User: Spore-associated protein A, from Actinoplanes, sets a binder a mixed problem: greasy and aromatic side chains lie on its strands close to acids, a lysine and exposed backbone. A binder has to cover the first without stranding the second. Here are the two chains, the second a 94-residue minibinder.
Target: MLKTRIGAAAVALAAGVTTIATGSAPAIAADVNPYSASAICGSGYSVIDKQVSEGEYYMYLLYNSSNGKNCAVTLKQANLGTKTLTDVYLIGQKNAGAAEDYGKFEYYAGPVYLYAPNECIQWGGFATVGGSTYYYNSPWEHCG
Starting binder: KISNFLATILKRLVKKGKMDTKSFEELLKEVLDDEEWKKVFEKIKGLPLEEQAEAVGEALAKAIETSKDLQIVLMAIYEIAEYRDDYDDNDDKN

Backbone model:
């Protein structure tokens, strides 16, 4: 992300700005999602994995050791407050089943939960920006 | 299992009126090669739509195991479902 938007405030700070427009890259912060994945998943869940596509999504996998469940969330990084197609899923490799949250959402998809002790899971989803869909699909992992 | 996951998505889309036999033909053509999609489609085209969804989910999962990425298959599913203008988008949570 930050190649064109590094320190918009810092560039503004450096800039008396107007002279810099020709010689500097303006840095514009991506939309800041006001939601936290751990708050969405609830008490007891801590982040154990993350996948980032700057300007499109942050996806989180969380785990709660008290109840043994996985939780997954897709946080949008564009079009916040506008409903766009967003998805998050968890799949167990053996018998745990699957969970998905798919819809037109303003901020995030999820939470989705899956109890998958002693089997690998796959997780991921997508976000939509500018008519394009940006996906993540993990390998089978977190097998314990 | 990926096949159960895909079948669940396809059955949901059938219940919402976003997928039918024609949609499944298009989806199979998109993901499978010419010989495989025809074979699968001939097997399913006379079945109830929920049974079609289950068999298609199995065929797509097999393609993922051998040659296709899950994200390509998911994209094809949702693009075909969105093409059918009868989708009700009243999801207003989040």
């Amino acid at each position: 992300m930050l190649k064109t938007r590094i320190g918009a405030a810092a560039v503004a700070l450096a800039a008396g700005v107007t002279t810099i427009a020709t010689g500097s890259a303006p840095a514009i912060a991506a939309d800041v999602n006001p939601y936290s994945a751990s708050a969405i998943c609830g008490s007891g869940y801590s982040v154990i994995d993350k996948q980032v596509s700057e300007g499109e999504y942050y996806m989180y996998l969380l785990y709660n050791s008290s109840n043994g469940k996985n939780c997954a969330v897709t946080l949008k990084q564009a079009n916040l407050g506008t409903k766009t197609l967003t998805d998050v899923y968890l799949i167990g490799q053996k018998n745990a089943g699957a969970a998905e949250d798919y819809g037109k959402f303003e901020y995030y998809a999820g939470p989705v939960y899956l109890y998958a002790p002693n089997e690998c899971i796959q997780w991921g989803g997508f976000a939509t920006v500018g008519g394009s869909t940006y996906y993540y699909n993990s390998p089978w992992e977190h097998c314990g | 299992k990926i096949s159960n996951f895909l079948a669940t998505i396809l059955k949901r889309l059938v219940k919402k009126g976003k997928m039918d036999t024609k949609s499944f033909e298009e989806l199979l053509k998109e993901v499978l090669d010419d010989e495989e999609w025809k074979k699968v489609f001939e097997k399913i085209k006379g079945l109830p739509l929920e049974e079609q969804a289950e068999a298609v989910g199995e065929a797509l999962a097999k393609a993922i195991e051998t040659s296709k990425d899950l994200q390509i298959v998911l994209m094809a599913i949702y693009e075909i479902a969105e093409y059918r203008d009868d989708y009700d988008d009243n999801d207003d949570k989040n």
What should I keep in mind as we go through the mutations?

Reply: Every structure and every binding effect discussed here is computed; nothing has been measured. On the target, Y89, I91 and Y135 call for apolar or aromatic cover, while E100, D101 and K104 carry charge. All mutations are in the binder, and each trial is compared with the running best. The starting design has no reliable predicted placement, so its residues can't yet be assigned contacts.

User: Trial 1 is F5S/L70Q/Y78I/D91N: F5 in helix 1, L70 and Y78 in helix 5, D91 in the last loop. Would it disrupt binding to the target?

Reply: Yes, predicted binding is plainly worse, so the start stays. The variant has no dependable contacts either. A likely factor is that S5 and Q70 replace greasy side chains with polar ones, though four changes came together.

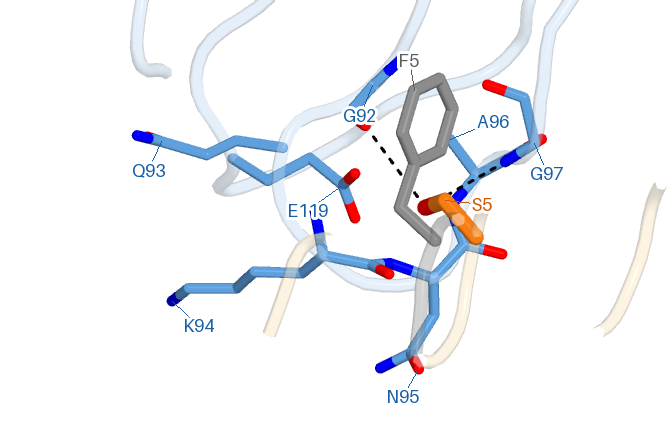
Close-up of F5S, with the old side chain gray, the new one orange and target residues including G92, Q93 and K94 blue. Here and below, any dashes link polar atoms that lie close in one sampled model; a bond that most other predictions lack is treated as absent in the text.

User: Trial 2 is I2R/Q71P/E82D, in helix 1, helix 5 and the loop after it. None has an assigned contact. How does it change affinity for the target?

Reply: It probably leaves it about unchanged, by prediction, and the mutations aren't carried forward. The placement stays unsettled, so no contact explains the result. E82D at least keeps the negative charge.

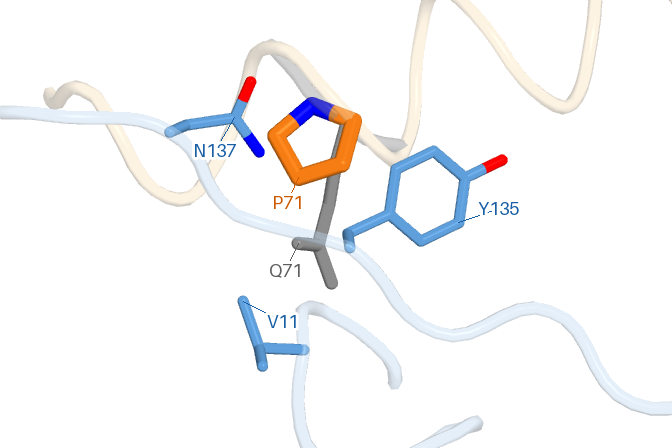
Close-up of Q71P, with V11, Y135 and N137 of the target drawn.

User: Trial 3 is R12F/L74I/Y78L/N94D: helix 1, two sites in helix 5, and the final loop. Again the old contacts are unknown. Is binding gained or reduced?

Reply: Reduced, according to the prediction, and the start remains the running best. No new contacts can be trusted. Y78L removes both an aromatic ring and a hydroxyl, which may contribute, but the trial can't separate it from the other three.

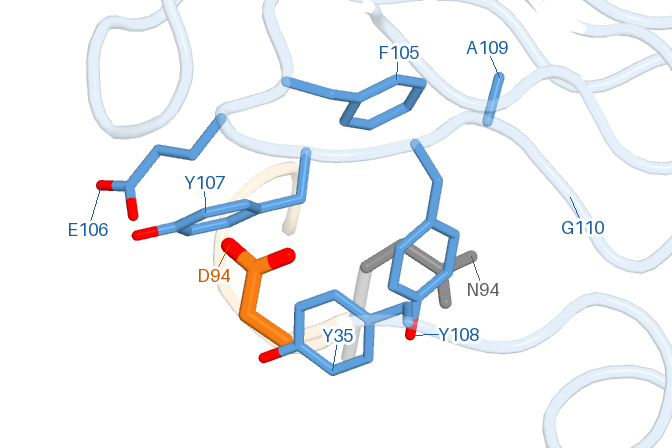
Close-up of N94D, with target residues including F105, Y108 and G110.

User: Trial 4 is K1L/Y78V/E82M, touching the first residue, helix 5 and the loop beyond it, all without settled contacts. Does it strengthen or weaken the complex with the target?

Reply: It weakens it in the predictions, and the start is kept. There is still no reliable placement to read. All three lose polar groups, and two lose a charge, which may suit a partly charged surface poorly.

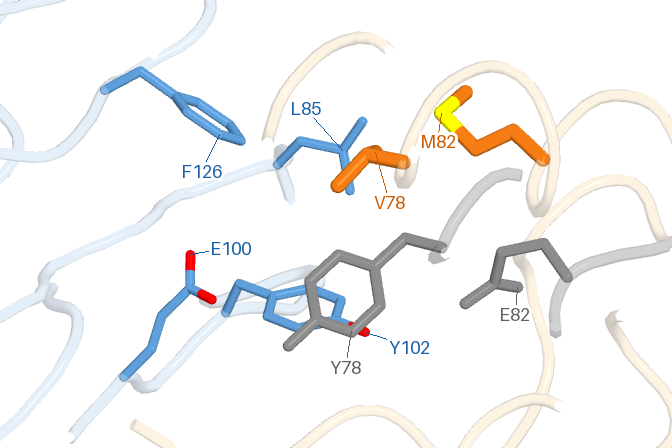
Close-up of Y78V and E82M, with L85, E100, Y102 and F126 of the target.

User: Trial 5 is Q71W/Y78A/K93V, two helix 5 sites and one in the last loop, with no known contacts. Verdict?

Reply: Detrimental, as predicted; the start stands. The new side chains have no trustworthy contacts. Alanine at 78 gives up the tyrosine's ring and hydroxyl, a plausible part of the loss.

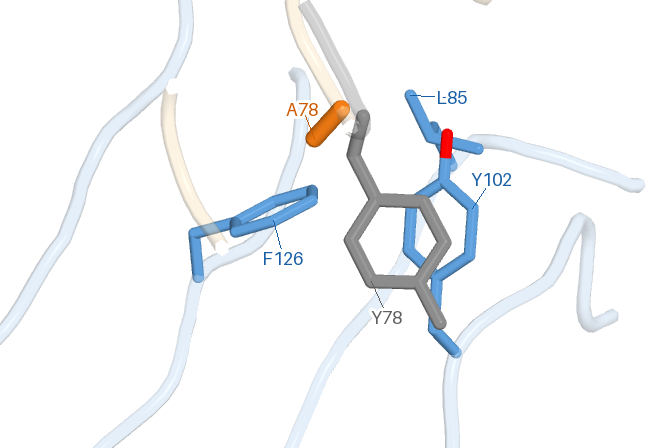
Close-up of Y78A, with L85, Y102 and F126 of the target.

User: Trial 6: imagine a version of this binder that differs from the running best only by F5E/R12Y/L70Y, two sites in helix 1 and one in helix 5, contacts unassigned. How would its affinity compare?

Reply: Lower than the reference, the predictions say, so nothing is carried forward. With no settled placement, the reason is a guess: F5E puts a charge where a greasy ring was.

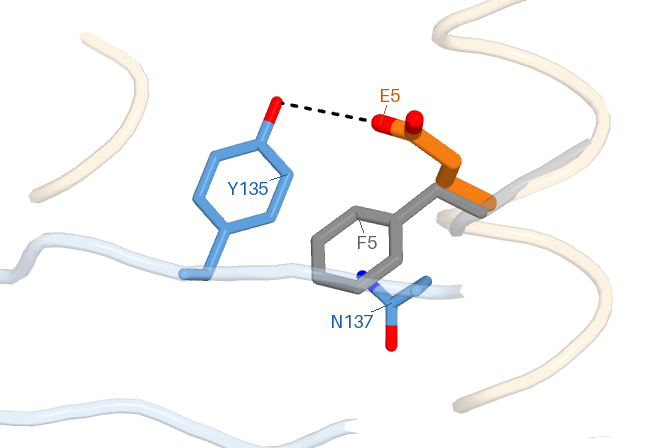
Close-up of F5E, with Y135 and N137 of the target.

User: Trial 7 is Q71R/L74F/E82K/D89V: two helix 5 sites, then two in the loop, none with a known contact. Would it disrupt binding?

Reply: Yes, it is predicted to bind worse, and the start is kept. No contacts emerge that would explain it. The bundle does shift the binder's charge strongly toward positive, but its effect can't be isolated.

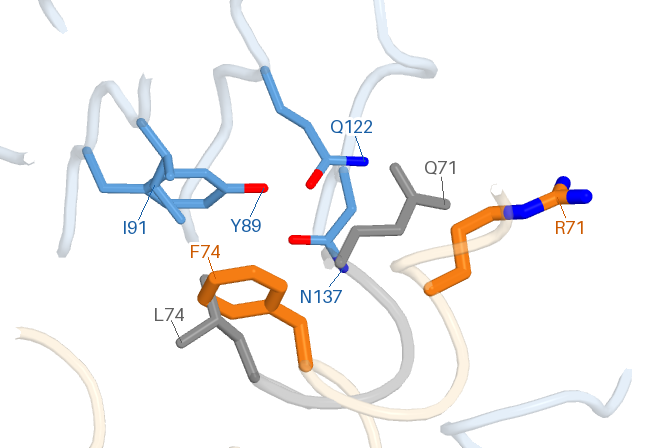
Close-up of L74F and Q71R, with Y89, I91, Q122 and N137 of the target.

User: Trial 8 is I2L/M75F/Y78R, one site in helix 1 and two in helix 5, still with no assigned contacts. How does it change affinity?

Reply: It probably lowers it, by prediction, and the start remains. The variant's placement is equally unsettled. Y78R trades an aromatic ring for a charged chain, a possible cause among three changes.

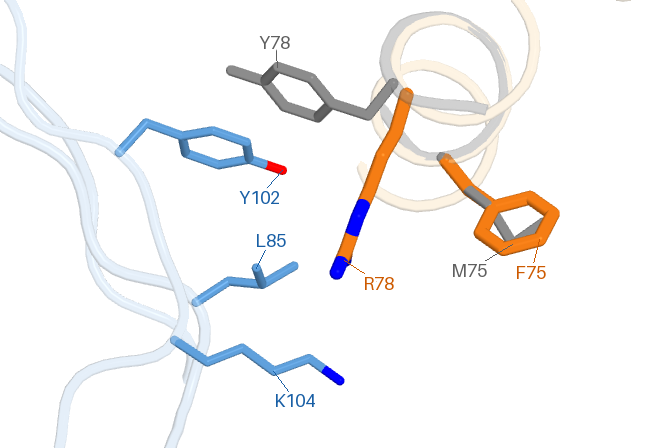
Close-up of Y78R and M75F, with L85, Y102 and K104 of the target.

User: Trial 9 is Q71P/R84Y/K93N. Q71 is in helix 5, the others in the last loop, and none has a known contact. Is binding gained or reduced?

Reply: Gained, and by a large margin in the predictions; all three mutations are carried forward. The complex now has a confident placement. P71 rests on the target's Y89, Y135 and N137, and Y84 lies against L85 and K104, while N93 has no steady contact. Removing R84's positive charge near K104 may help. The credit belongs to the set: Q71P in trial 2's company made no clear difference.

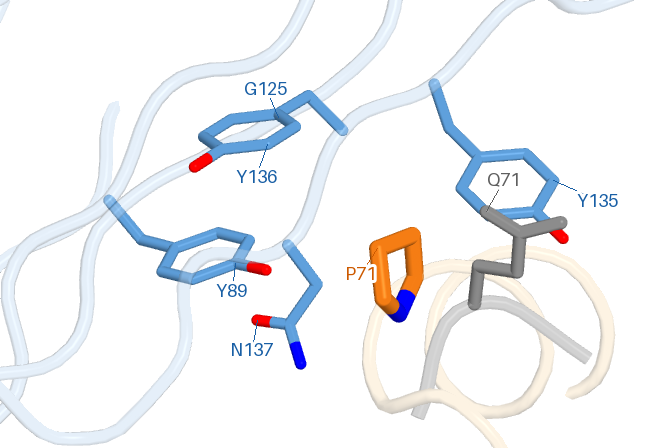
Close-up of Q71P, with Y89, G125, Y135, Y136 and N137 of the target.

User: Trial 10 adds K1N/K39E/F41Y/K68Q. K1 pairs backbone to backbone with the target's G92; K39 and F41 in helix 3 and K68 in a loop have no steady contact. Does it strengthen or weaken the complex?

Reply: It strengthens it, by prediction, and all four are carried forward. N1 keeps the backbone pairing with G92, and the other three still touch nothing steadily. The contacts therefore don't explain the gain.

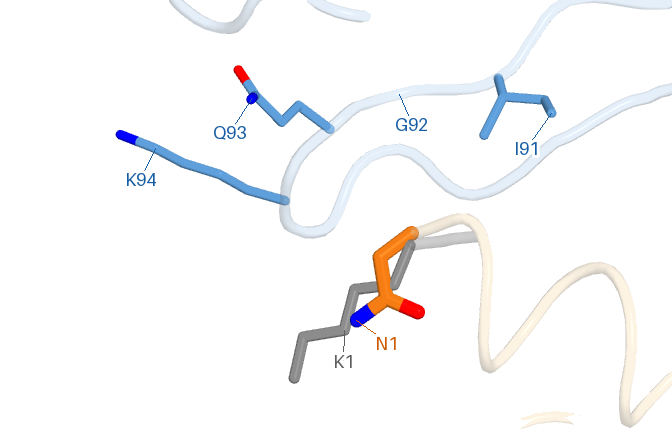
Close-up of K1N, with I91, G92, Q93 and K94 of the target.

User: Trial 11 is F5M/L70F/N94H. F5 covers the target's I91, A98 and E100; L70 covers Y89; N94 hydrogen-bonds to D101, touches F105 and Y108, and bonds with the backbone from E106 to G110. Verdict?

Reply: Detrimental, with a large predicted drop, so the running best stays. Yet M5 adds Y89 to its old contacts, and F70 adds I91. H94 keeps most of its network, losing only its side-chain bond to the backbone of Y108. That small loss hardly accounts for the size of the drop.

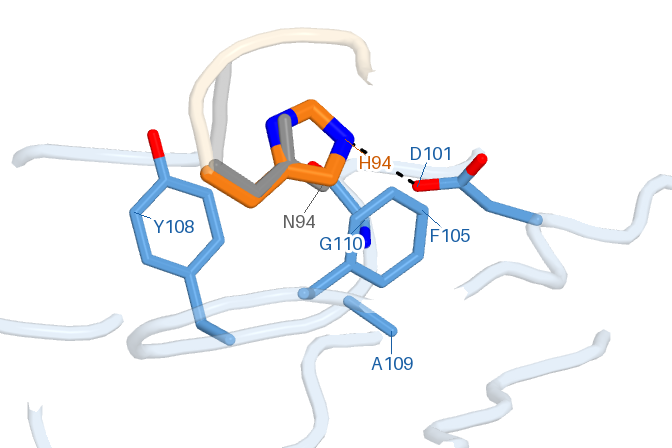
Close-up of N94H, with D101, F105, Y108, A109 and G110 of the target.

User: Trial 12: imagine the running best changed only by F5K/P71E/Y78S/D92N. F5 and P71 hold the apolar contacts already described, Y78 hydrogen-bonds to E100 and lies against Y102, and D92 touches F105 with its like charge near D101. How would affinity compare?

Reply: Far lower than the reference, by prediction, and none is kept. The confident placement is lost, so there are no new contacts to read. Charges replacing F5 and P71 on greasy ground are a likely burden, though no single change can be blamed.

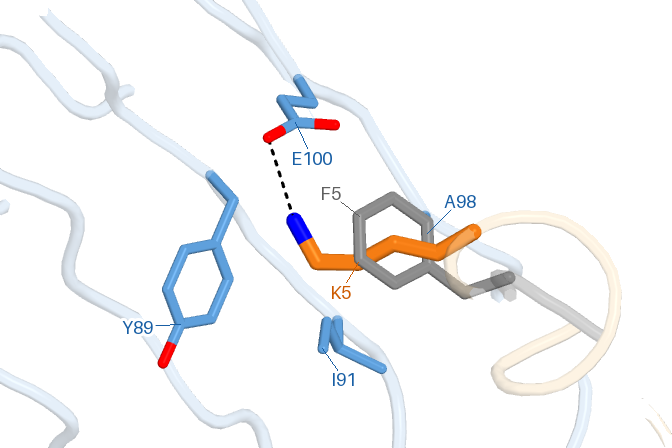
Close-up of F5K, with Y89, I91, A98 and E100 of the target.

User: Trial 13 is D69H/P71D/M75L. D69, in the loop before helix 5, hydrogen-bonds to the target's Y135; P71 sits on Y89, Y135 and N137; M75 sits on F126 and T133. Would it disrupt binding?

Reply: Yes, the predicted loss is large, and the running best stands. No dependable contacts remain. P71D places a charge against tyrosines, which probably costs apolar contact, but D69H and M75L changed too.

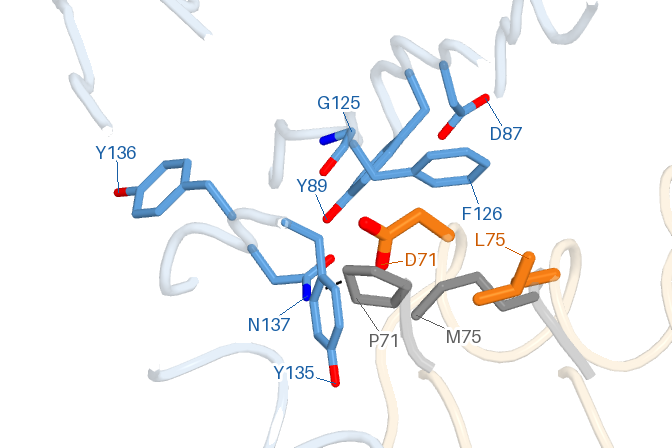
Close-up of P71D and M75L, with target residues including Y89, F126, Y135 and N137.

User: Trial 14 is L70W/M75Y/E82M. L70 covers the target's Y89, M75 covers F126 and T133, and E82 hydrogen-bonds to Y102. How does it change affinity?

Reply: It probably lowers it greatly, by prediction; nothing is carried forward. The placement becomes unreliable. Methionine can't replace the carboxylate's hydrogen bond at 82, and the two bulky aromatics may fit poorly. Their shares can't be separated.

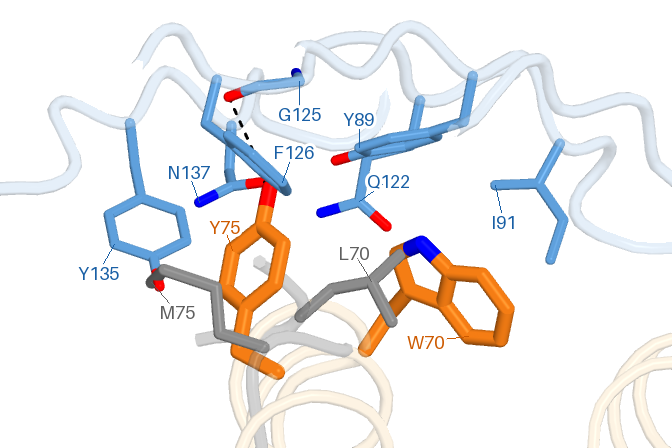
Close-up of M75Y and L70W, with target residues including Y89, I91, F126 and Y135.

User: Trial 15 is I9L/L70M/I72L/D89E. I9 in helix 1 only grazes the target's E100, L70 covers Y89, I72 covers Y135, and the loop's D89 grazes K104. Is binding gained or reduced?

Reply: Reduced, heavily, in the predictions, so the running best stays. M70 reaches both Y89 and I91, and L72 keeps Y135, but L9 and E89 lose their slight contacts. The binder also shifts: Y83 gains Y102, while N1 loses G92, F5 loses I91 and L74 loses Y89. Those losses may outweigh the gains.

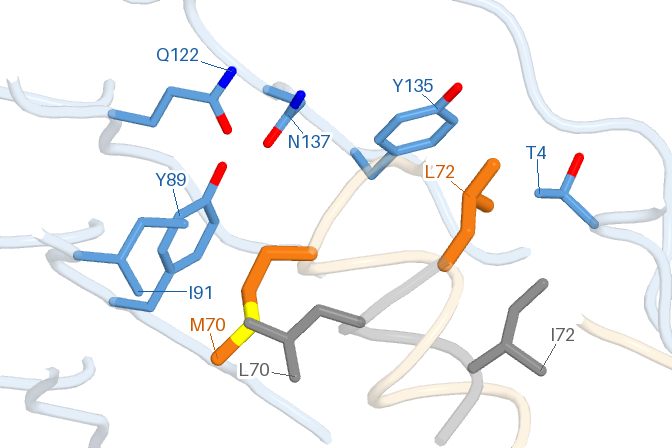
Close-up of L70M and I72L, with target residues including Y89, I91 and Y135.

User: Trial 16 is N1Q/F5L/E82T. N1 pairs through its backbone with the target's G92, F5 covers I91, A98 and E100, and E82 hydrogen-bonds to Y102. Does it strengthen or weaken the complex?

Reply: It weakens it sharply, by prediction, and the running best is retained. No reliable contacts survive. F5L keeps a greasy side chain but loses the aromatic ring, and E82T loses the acid; either could matter.

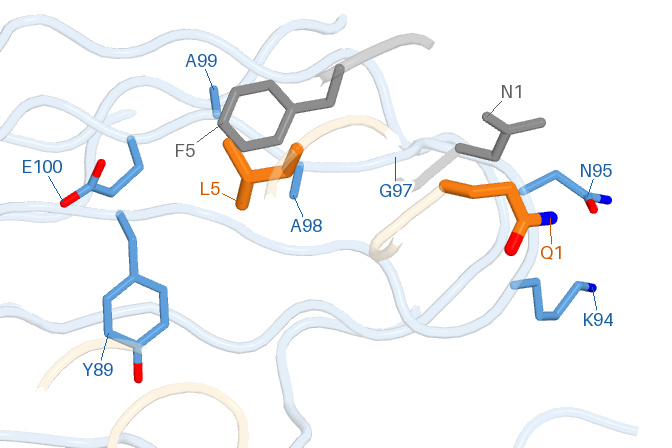
Close-up of F5L and N1Q, with target residues including Y89, A98 and E100.

User: Trial 17 is D89G/D92K/N94L, all in the last loop. D89 grazes the target's K104, D92 sits by D101 and F105, and N94 holds its hydrogen-bond network. Verdict?

Reply: Detrimental, with a large predicted loss; none is kept. K92 forms a salt bridge with D101 and still touches F105, and Y87 gains F105 as the binder shifts. But G89 only grazes K83, and L94 has no steady contact. Leucine's side chain can't hydrogen-bond, so losing N94's network is a likely reason.

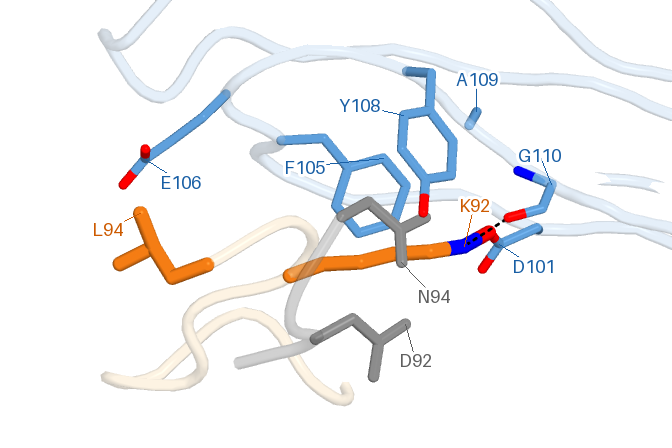
Close-up of N94L and D92K, with target residues including D101, F105 and Y108.

User: Trial 18: imagine the running best changed only by I9N/L70R/I72M. I9 grazes the target's E100, L70 covers Y89, and I72 covers Y135. How would affinity compare?

Reply: Far lower than the reference, by prediction, and the running best stays. The confident placement is gone. Setting a charged arginine where leucine met Y89 probably hurts, though three positions changed.

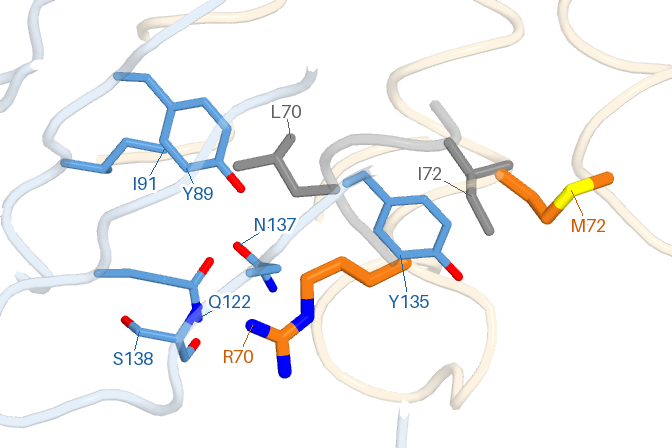
Close-up of L70R and I72M, with target residues including Y89, I91 and Y135.

User: Trial 19 is A63S/D86G/D92K. A63 in helix 4 and D86 in the last loop have no steady contact; D92 touches the target's F105, its like charge near D101. Would it disrupt binding?

Reply: No, it is predicted to enhance binding, and all three mutations are carried forward. K92 forms a salt bridge with D101 but leaves F105. G86 comes lightly near Y102 and G103, while S63 touches nothing steadily. The binder shifts, so Y83 lies on Y102 and Y87 hydrogen-bonds to E100. Swapping like charges for opposite ones is a likely help, not a proven cause.

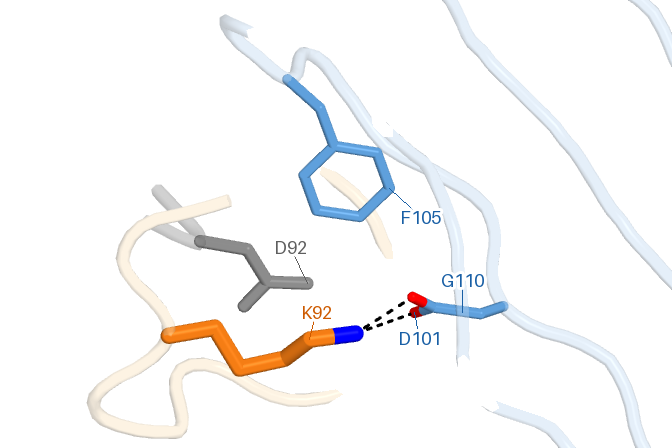
Close-up of D92K, with D101, F105 and G110 of the target.

User: So which design ends up best, and what does this target want from a binder?

Reply: The version from trial 19 is the overall best, predicted to be far better than the start.
Final binder: NISNFLATILKRLVKKGKMDTKSFEELLKEVLDDEEWKEVYEKIKGLPLEEQAEAVGEALAKSIETSQDLPIVLMAIYEIAEYYDGYDDNDKNN

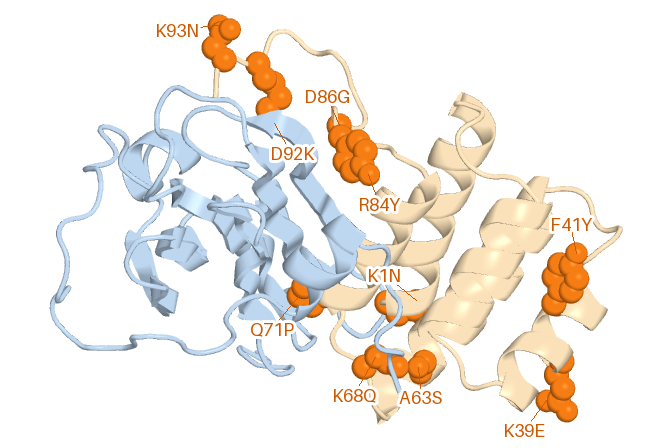
The whole final complex, with the target pale blue, the binder pale orange and the side chains that differ from the start as orange spheres.

Reply: The predictions favor an apolar face on helices 1 and 5. F5 meets the target's I91 and A98, L70 and L74 meet Y89, P71 bridges Y89 and Y135, I72 meets Y135, and M75 meets F126. No replacement tried at 5, 70, 72, 74 or 75 appeared in an improved design, even when it was greasy, so shape may matter as well as polarity. Proline at 71 belongs to the large gain, but trial 2 shows it isn't sufficient in every setting.

Around that face, they favor polar groups with partners. Y78 combines a ring with a hydrogen bond to E100, and all six replacements tried there came in losing sets. D69 bonds to Y135, N94 serves D101 and nearby backbone, and N1 pairs with G92 through its own backbone. Near D101, lysine at 92 looks better than aspartate, although it also appeared in a losing set with N94L and D89G.

What to avoid, then, is charge against the tyrosine and isoleucine patch, like charges facing each other, and a greasy residue in place of N94. Because every trial changed several residues, these are leanings to test one mutation at a time, not rules.